The binder covers a patch of strands and loops on a copper-binding protein from Ideonella, where a tryptophan lies among arginines, histidines and aspartates. It is a minibinder that meets this surface with two helices.

Target sequence: MHVLPRRHLIQATGGSLALLACGLSLAHGSQLGDLTLDHPYAIPSAPGTTEGFAYLRLLRNSGRQTDRLLGGHTPVASAVLIQQREAQTWRSVDGLPIAAQSELPLRHDGAWRLSLQGLKAPLQAGDRFPLTLRFERSGSIELRVWVQQPRHTAA

Starting binder: QGELRYARRQFREERRDMRRDFERSMRRLREEMRAEGGGSGEAQRELRQEMRDARRYYREDFRENYREFLRRWRALQRAQAAQAYQ

Here is the predicted structure of the unmutated complex.
Amino acid sequence: MHVLPRRHLIQATGGSLALLACGLSLAHGSQLGDLTLDHPYAIPSAPGTTEGFAYLRLLRNSGRQTDRLLGGHTPVASAVLIQQREAQTWRSVDGLPIAAQSELPLRHDGAWRLSLQGLKAPLQAGDRFPLTLRFERSGSIELRVWVQQPRHTAA
Amino acid sequence: QGELRYARRQFREERRDMRRDFERSMRRLREEMRAEGGGSGEAQRELRQEMRDARRYYREDFRENYREFLRRWRALQRAQAAQAYQ
């Protein structure tokens, strides 16, 4: 006799409540379940390229279980890749784990970035665009990404 | 001494860029607010929240940029003092 777990009923309710709670975050960011996504931004794209990059000031998981960023999509690009810095190059990865009770900066001078492949137009400072991110446990969230000049910040 | 001057110039450029980015963002949000003028209250509330977020991000970026500049400035001054001692 095989008994399958009845897990999918629980997830239908969590997504709606997480979106409604975003305005109440003490950390001042977009909230998706136990995840806080703070200050999404991009930098202007280089002249003559169709690749752009998006970042987060901070990604926090206040939950008790690891979550994983699986990818995303945006109307301003053909694809979104998660990339990890390896010395002087970048490697695309299938997912970015965010450990329970942890936070991870995804800044432009850090070890991670979101590559926006096939930009439909150059990213210019002051632009704003939607970016949907997909997480393994917490579901999906649409962020408003701000294009801003890069800054010298502590790693 | 050139390092101190470079650090100060870079800080001023970054501050100017932050203000320009913020002003452009706010201008575009105000334009969207006007386009939503007689529209739904939900759309206007969302745009107001985005404007609040933009103001918060600008203030956070400015504070971080200033603190990082001060850290670099103090570190450069300490390095110059150490060289003068030797």

Every structure and outcome here is computed, and none is measured. Each variant is compared with the baseline, the best design up to that point.

## D21->E and R56->T

Binder D21, on helix 1, hydrogen-bonds to the target's Q149 backbone and pairs with its R151. R56, on helix 2, touches target H28 and forms a salt bridge with D38. What do D21->E and R56->T do to affinity?

They lower predicted affinity. The pose shifts, and E21 keeps the old links while adding contact with target A125 and Q148. Short, neutral T56 finds no lasting partner. The lost bridge may be the cost, though the swaps are not tested separately.

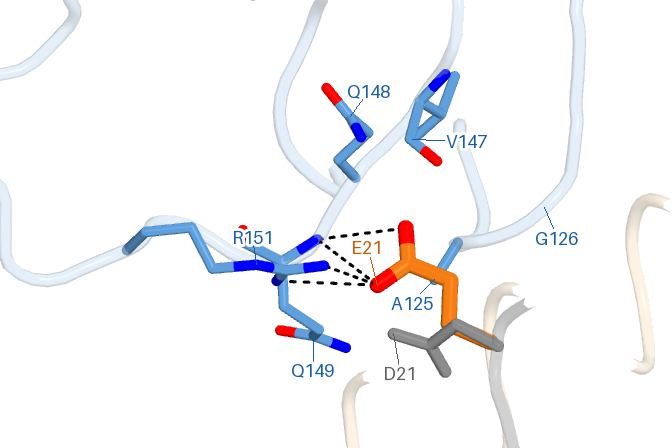
D21->E near target A125, Q148, Q149 and R151, with the old binder laid onto the new pose; close-ups show old side chains gray, new ones orange and target residues blue. Only one of the repeated predictions is pictured each time, with dashes for its possible hydrogen bonds; the description keeps to bonds found in a majority of the models.

## E50->R and E64->D

On helix 2, E50 forms salt bridges with target R128 and R144, and E64 with target R57 and R107. Are E50->R and E64->D bad news for binding?

Yes, predicted binding suffers badly, and no reliable complex emerges. R50 would bring positive charge to the arginines, while the shorter D64 might fall short of its partners. Either could be responsible.

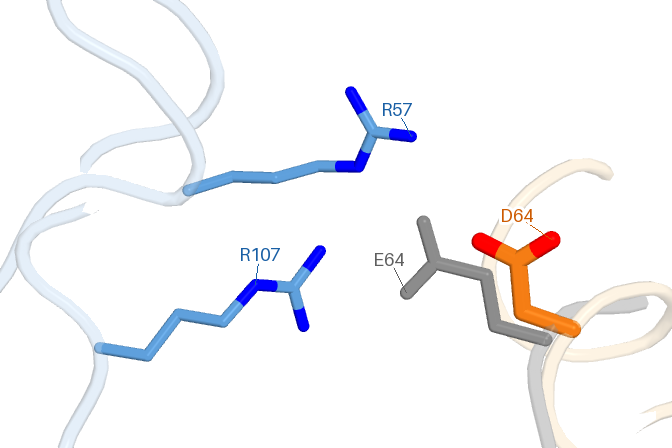
E64->D beside target R57 and R107, laid onto the earlier pose.

## M18->F

M18, on helix 1, rests against target R151. Should M18->F be a priority when choosing binders to make?

No, predicted binding falls steeply, and the binder's placement becomes uncertain. Perhaps a rigid ring cannot fit where flexible methionine does.

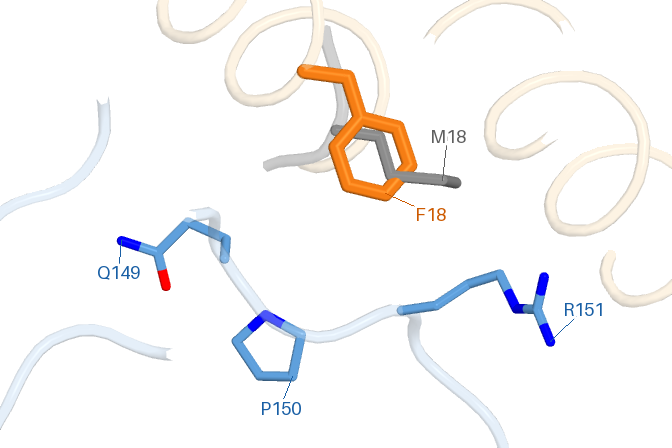
M18->F near target Q149, P150 and R151.

## Y57->W and E64->R

The binder's Y57 lies against target H39 and W146, while E64 pairs with target R57 and R107. What would you anticipate from Y57->W with E64->R?

A large predicted decline, with no dependable pose. Reversing the charge at 64 probably creates repulsion, and the larger ring at 57 may crowd its neighbors. Their effects cannot be separated.

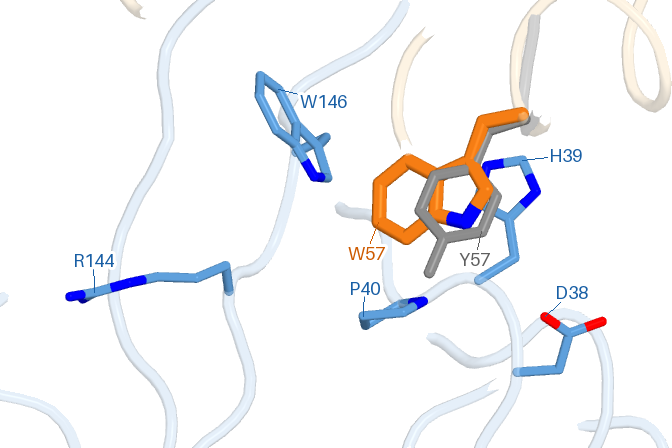
Y57->W near target H39, P40 and W146, laid onto the earlier pose.

## L29->F and E32->M

On helix 1, L29 touches target W146 and E32 forms a salt bridge with target R128. How do L29->F and E32->M affect affinity?

Predicted affinity drops sharply, and the binder is not convincingly docked. Methionine cannot keep the salt bridge, and phenylalanine may be too bulky beside W146. Both could contribute.

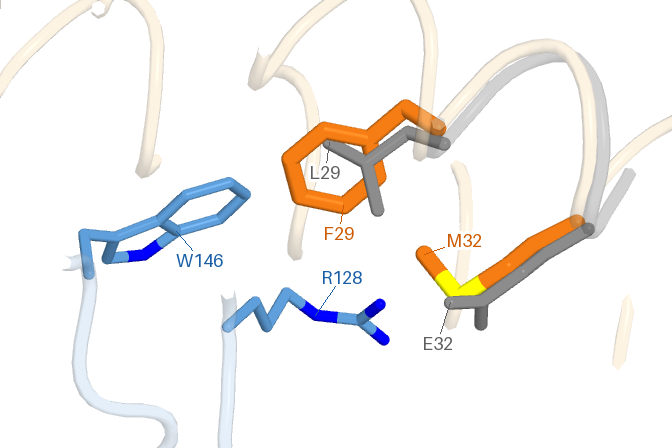
L29->F and E32->M beside target R128 and W146, laid onto the earlier pose.

## E14->M and E50->Q

E14, on helix 1, hydrogen-bonds to target H152, and E50 bridges target R128 and R144. Do E14->M and E50->Q spell trouble?

Yes, binding is predicted to be far weaker, with no trustworthy arrangement. Methionine gives up the polar tip at 14, and glutamine keeps glutamate's shape without its charge. Either loss could matter.

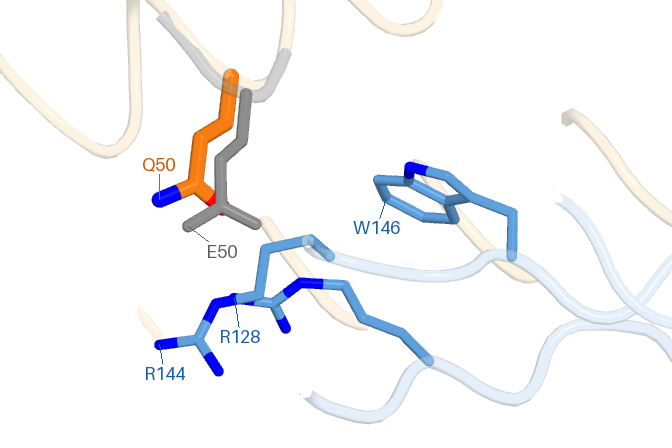
E50->Q near target R128, R144 and W146, laid onto the earlier pose.

## A54->Y

A54, on helix 2, sits against target W146. Does A54->Y deserve priority?

Not particularly, as predicted binding is about unchanged. Y54 still touches W146. Binder Y57 gains contact with target P40, while D21 loses its bridge to target R151. The ring apparently fits without a net benefit, so the baseline stays.

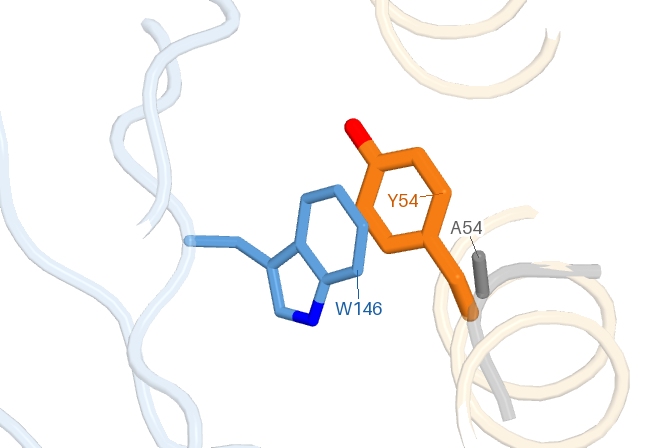
A54->Y beside target W146.

## E50->H

E50 lies against target R144 and pairs with both it and R128. What would you expect from E50->H alone?

A severe decline in predicted binding, leaving the pose unresolved. Histidine is mostly neutral and cannot replace a carboxylate between arginines. This isolated swap suggests that position 50 needs negative charge, consistent with the R50 and Q50 variants.

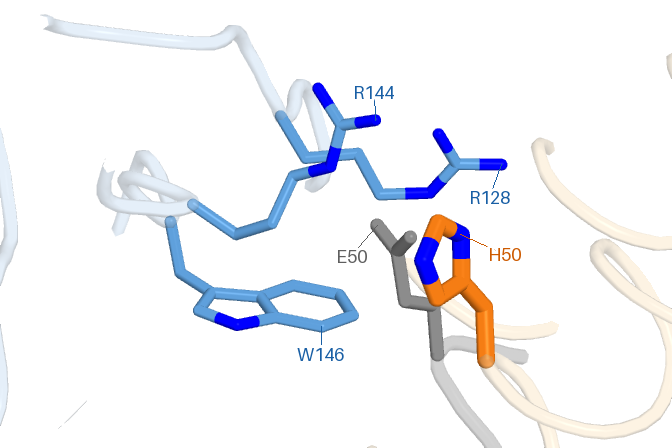
E50->H near target R128, R144 and W146.

## D21->W and L29->I

Binder D21 engages the target's Q149 backbone and R151, and L29 touches its W146. What do D21->W and L29->I do to affinity?

They greatly lower it in the prediction, which yields no credible complex. Tryptophan puts a large ring in a polar site, and isoleucine branches close to the backbone, which could alter packing. Neither can be singled out.

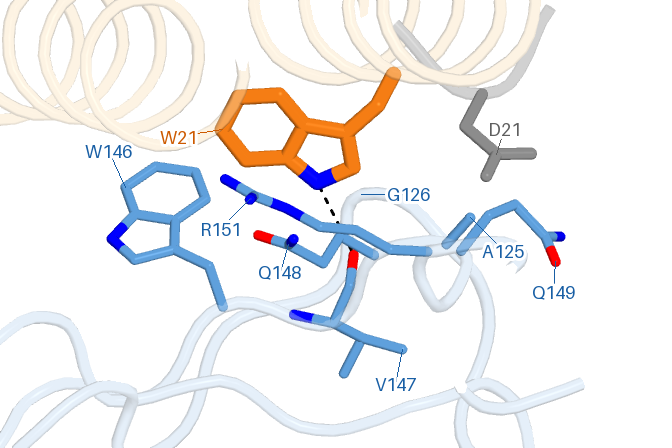
D21->W near target Q148, Q149 and R151.

## D61->H

D61, on helix 2, only grazes target H39, Q148 and R151. Is D61->H bad news?

Yes, predicted binding falls a long way, and the docking is uncertain. Such faint contacts do not explain it, though negative charge may help near this arginine-rich surface.

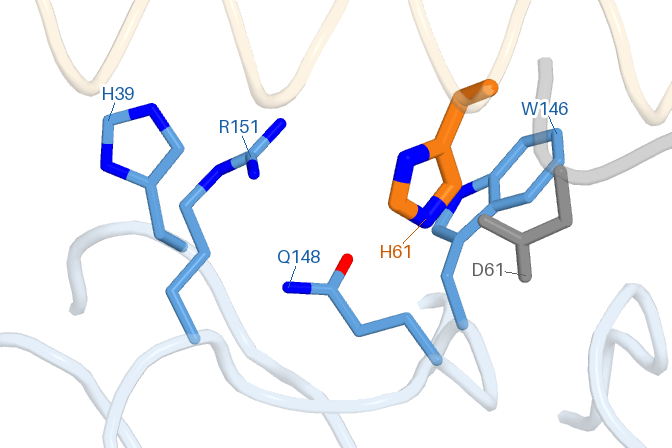
D61->H near target H39, Q148 and R151.

## Q10->D and E50->D

Q10, on helix 1, touches and hydrogen-bonds to target H152, while E50 bridges target R128 and R144. Should Q10->D with E50->D be prioritized?

Yes, predicted binding rises, and this variant becomes the baseline. D50 keeps both salt bridges and now also touches target W146. D10 has no stable contact, and binder R28 loses its hydrogen bond to the target's G126 backbone. A shorter acid may seat helix 2 more snugly, but the credit belongs to the pair.

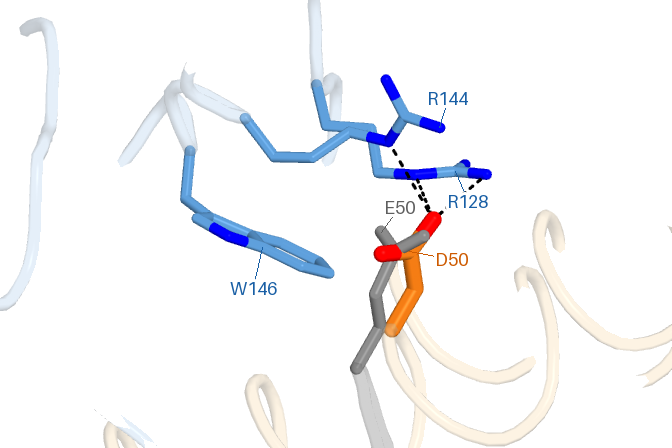
E50->D near target R128, R144 and W146.

## E32->R

Binder E32 pairs with target R128. If you tried E32->R on the new baseline, what would you anticipate?

A large predicted decline. The pose moves, and R32 hardly reaches R128. Attraction has probably become repulsion, and together with the M32 variant this argues for an acid here.

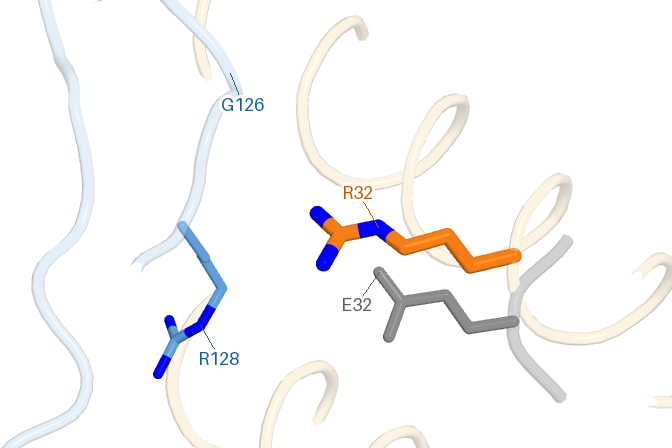
E32->R near target G126 and R128.

## E14->D

In the current baseline, E14 rests on target R151. What does E14->D do to affinity?

It raises predicted affinity, and the swap joins the baseline. D14 touches R151 and H152 and hydrogen-bonds to both the backbone and side chain of H152. Binder D10 now touches H152 too, N65 meets R151, and E68 forms a salt bridge with R151. The shorter side chain seems to place its carboxylate better against this loop.

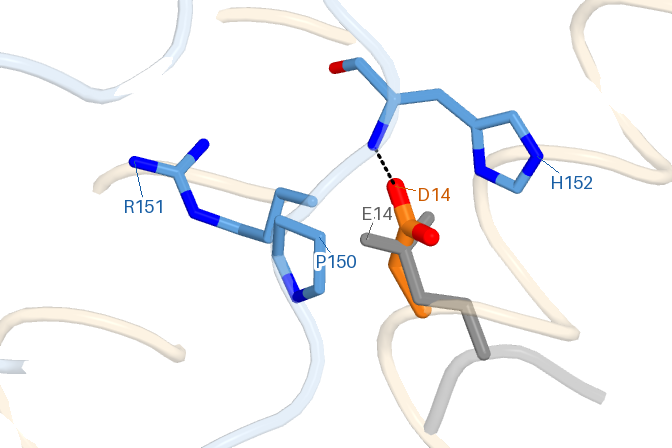
E14->D near target P150, R151 and H152.

## A54->V

Binder A54 still sits against target W146. Is A54->V bad news for binding?

Yes, predicted binding suffers. V54 keeps the W146 contact and binder Y57 gains one with target P40, but D61 loses a salt bridge it has by now formed with target R57. Since tyrosine was tolerated in an earlier baseline, size alone is an unlikely cause. Valine's branching near the backbone may suit the helix poorly.

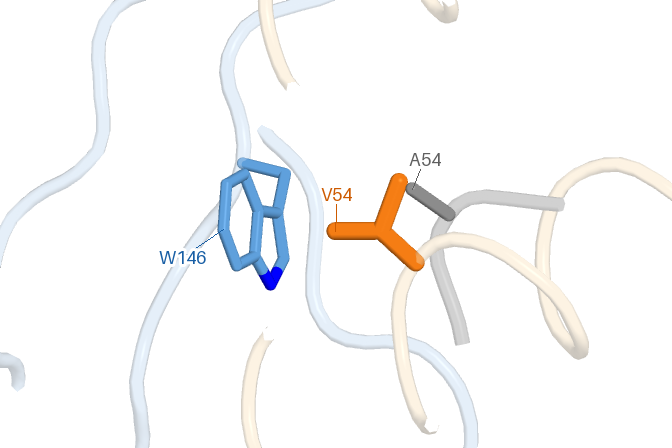
A54->V beside target W146.

## E13->D

E13, on helix 1, leans on target H152. Is E13->D worth prioritizing?

There is no particular reason to, as predicted binding holds steady. D13 only brushes H152. Binder D21 gains contact with target Q148, and D61 trades its bridge to target R57 for one to R151. These changes may roughly cancel, and E13 stays.

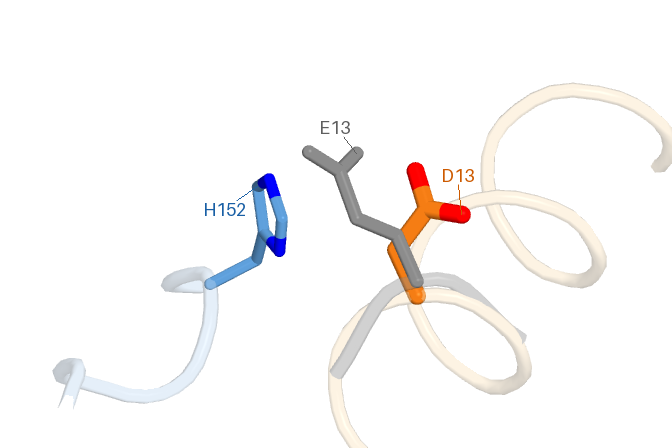
E13->D beside target H152.

## What the target wants

The best design carries Q10->D, E50->D and E14->D. It is predicted to bind far better than the starting binder, with a confidently modelled interface.

Final binder: QGELRYARRDFREDRRDMRRDFERSMRRLREEMRAEGGGSGEAQRELRQDMRDARRYYREDFRENYREFLRRWRALQRAQAAQAYQ

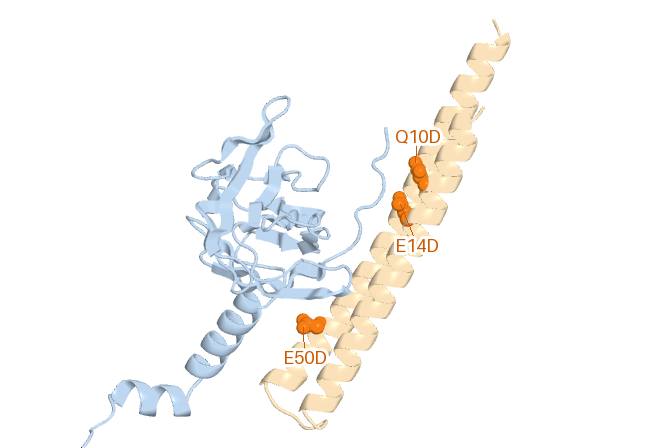
The final complex, with the target pale blue, the binder pale orange and side chains that differ from the start as orange spheres.

The predictions favor acids facing the target's arginines. Binder D50 pairs with R128 and R144, supported by E32 at R128 and E46 at R144. Binder D61, E64 and E68 serve the target's R57, R107 and R151. Aspartate is preferred to glutamate at 14, beside target H152, and probably at 50, although that swap came with Q10->D. Shortening is no general rule, since it brings nothing at 13.

Around target W146, the predictions favor keeping binder L29, A54 and Y57, though 29 and 57 were only changed alongside other positions. In the final model, binder D21 and S25 hydrogen-bond to the target's backbone, and R28 and R56 pair with its D127 and D38.

They disfavor losing or reversing the negative charge at binder positions 32 and 50, as well as histidine at 61, phenylalanine at 18 and valine at 54.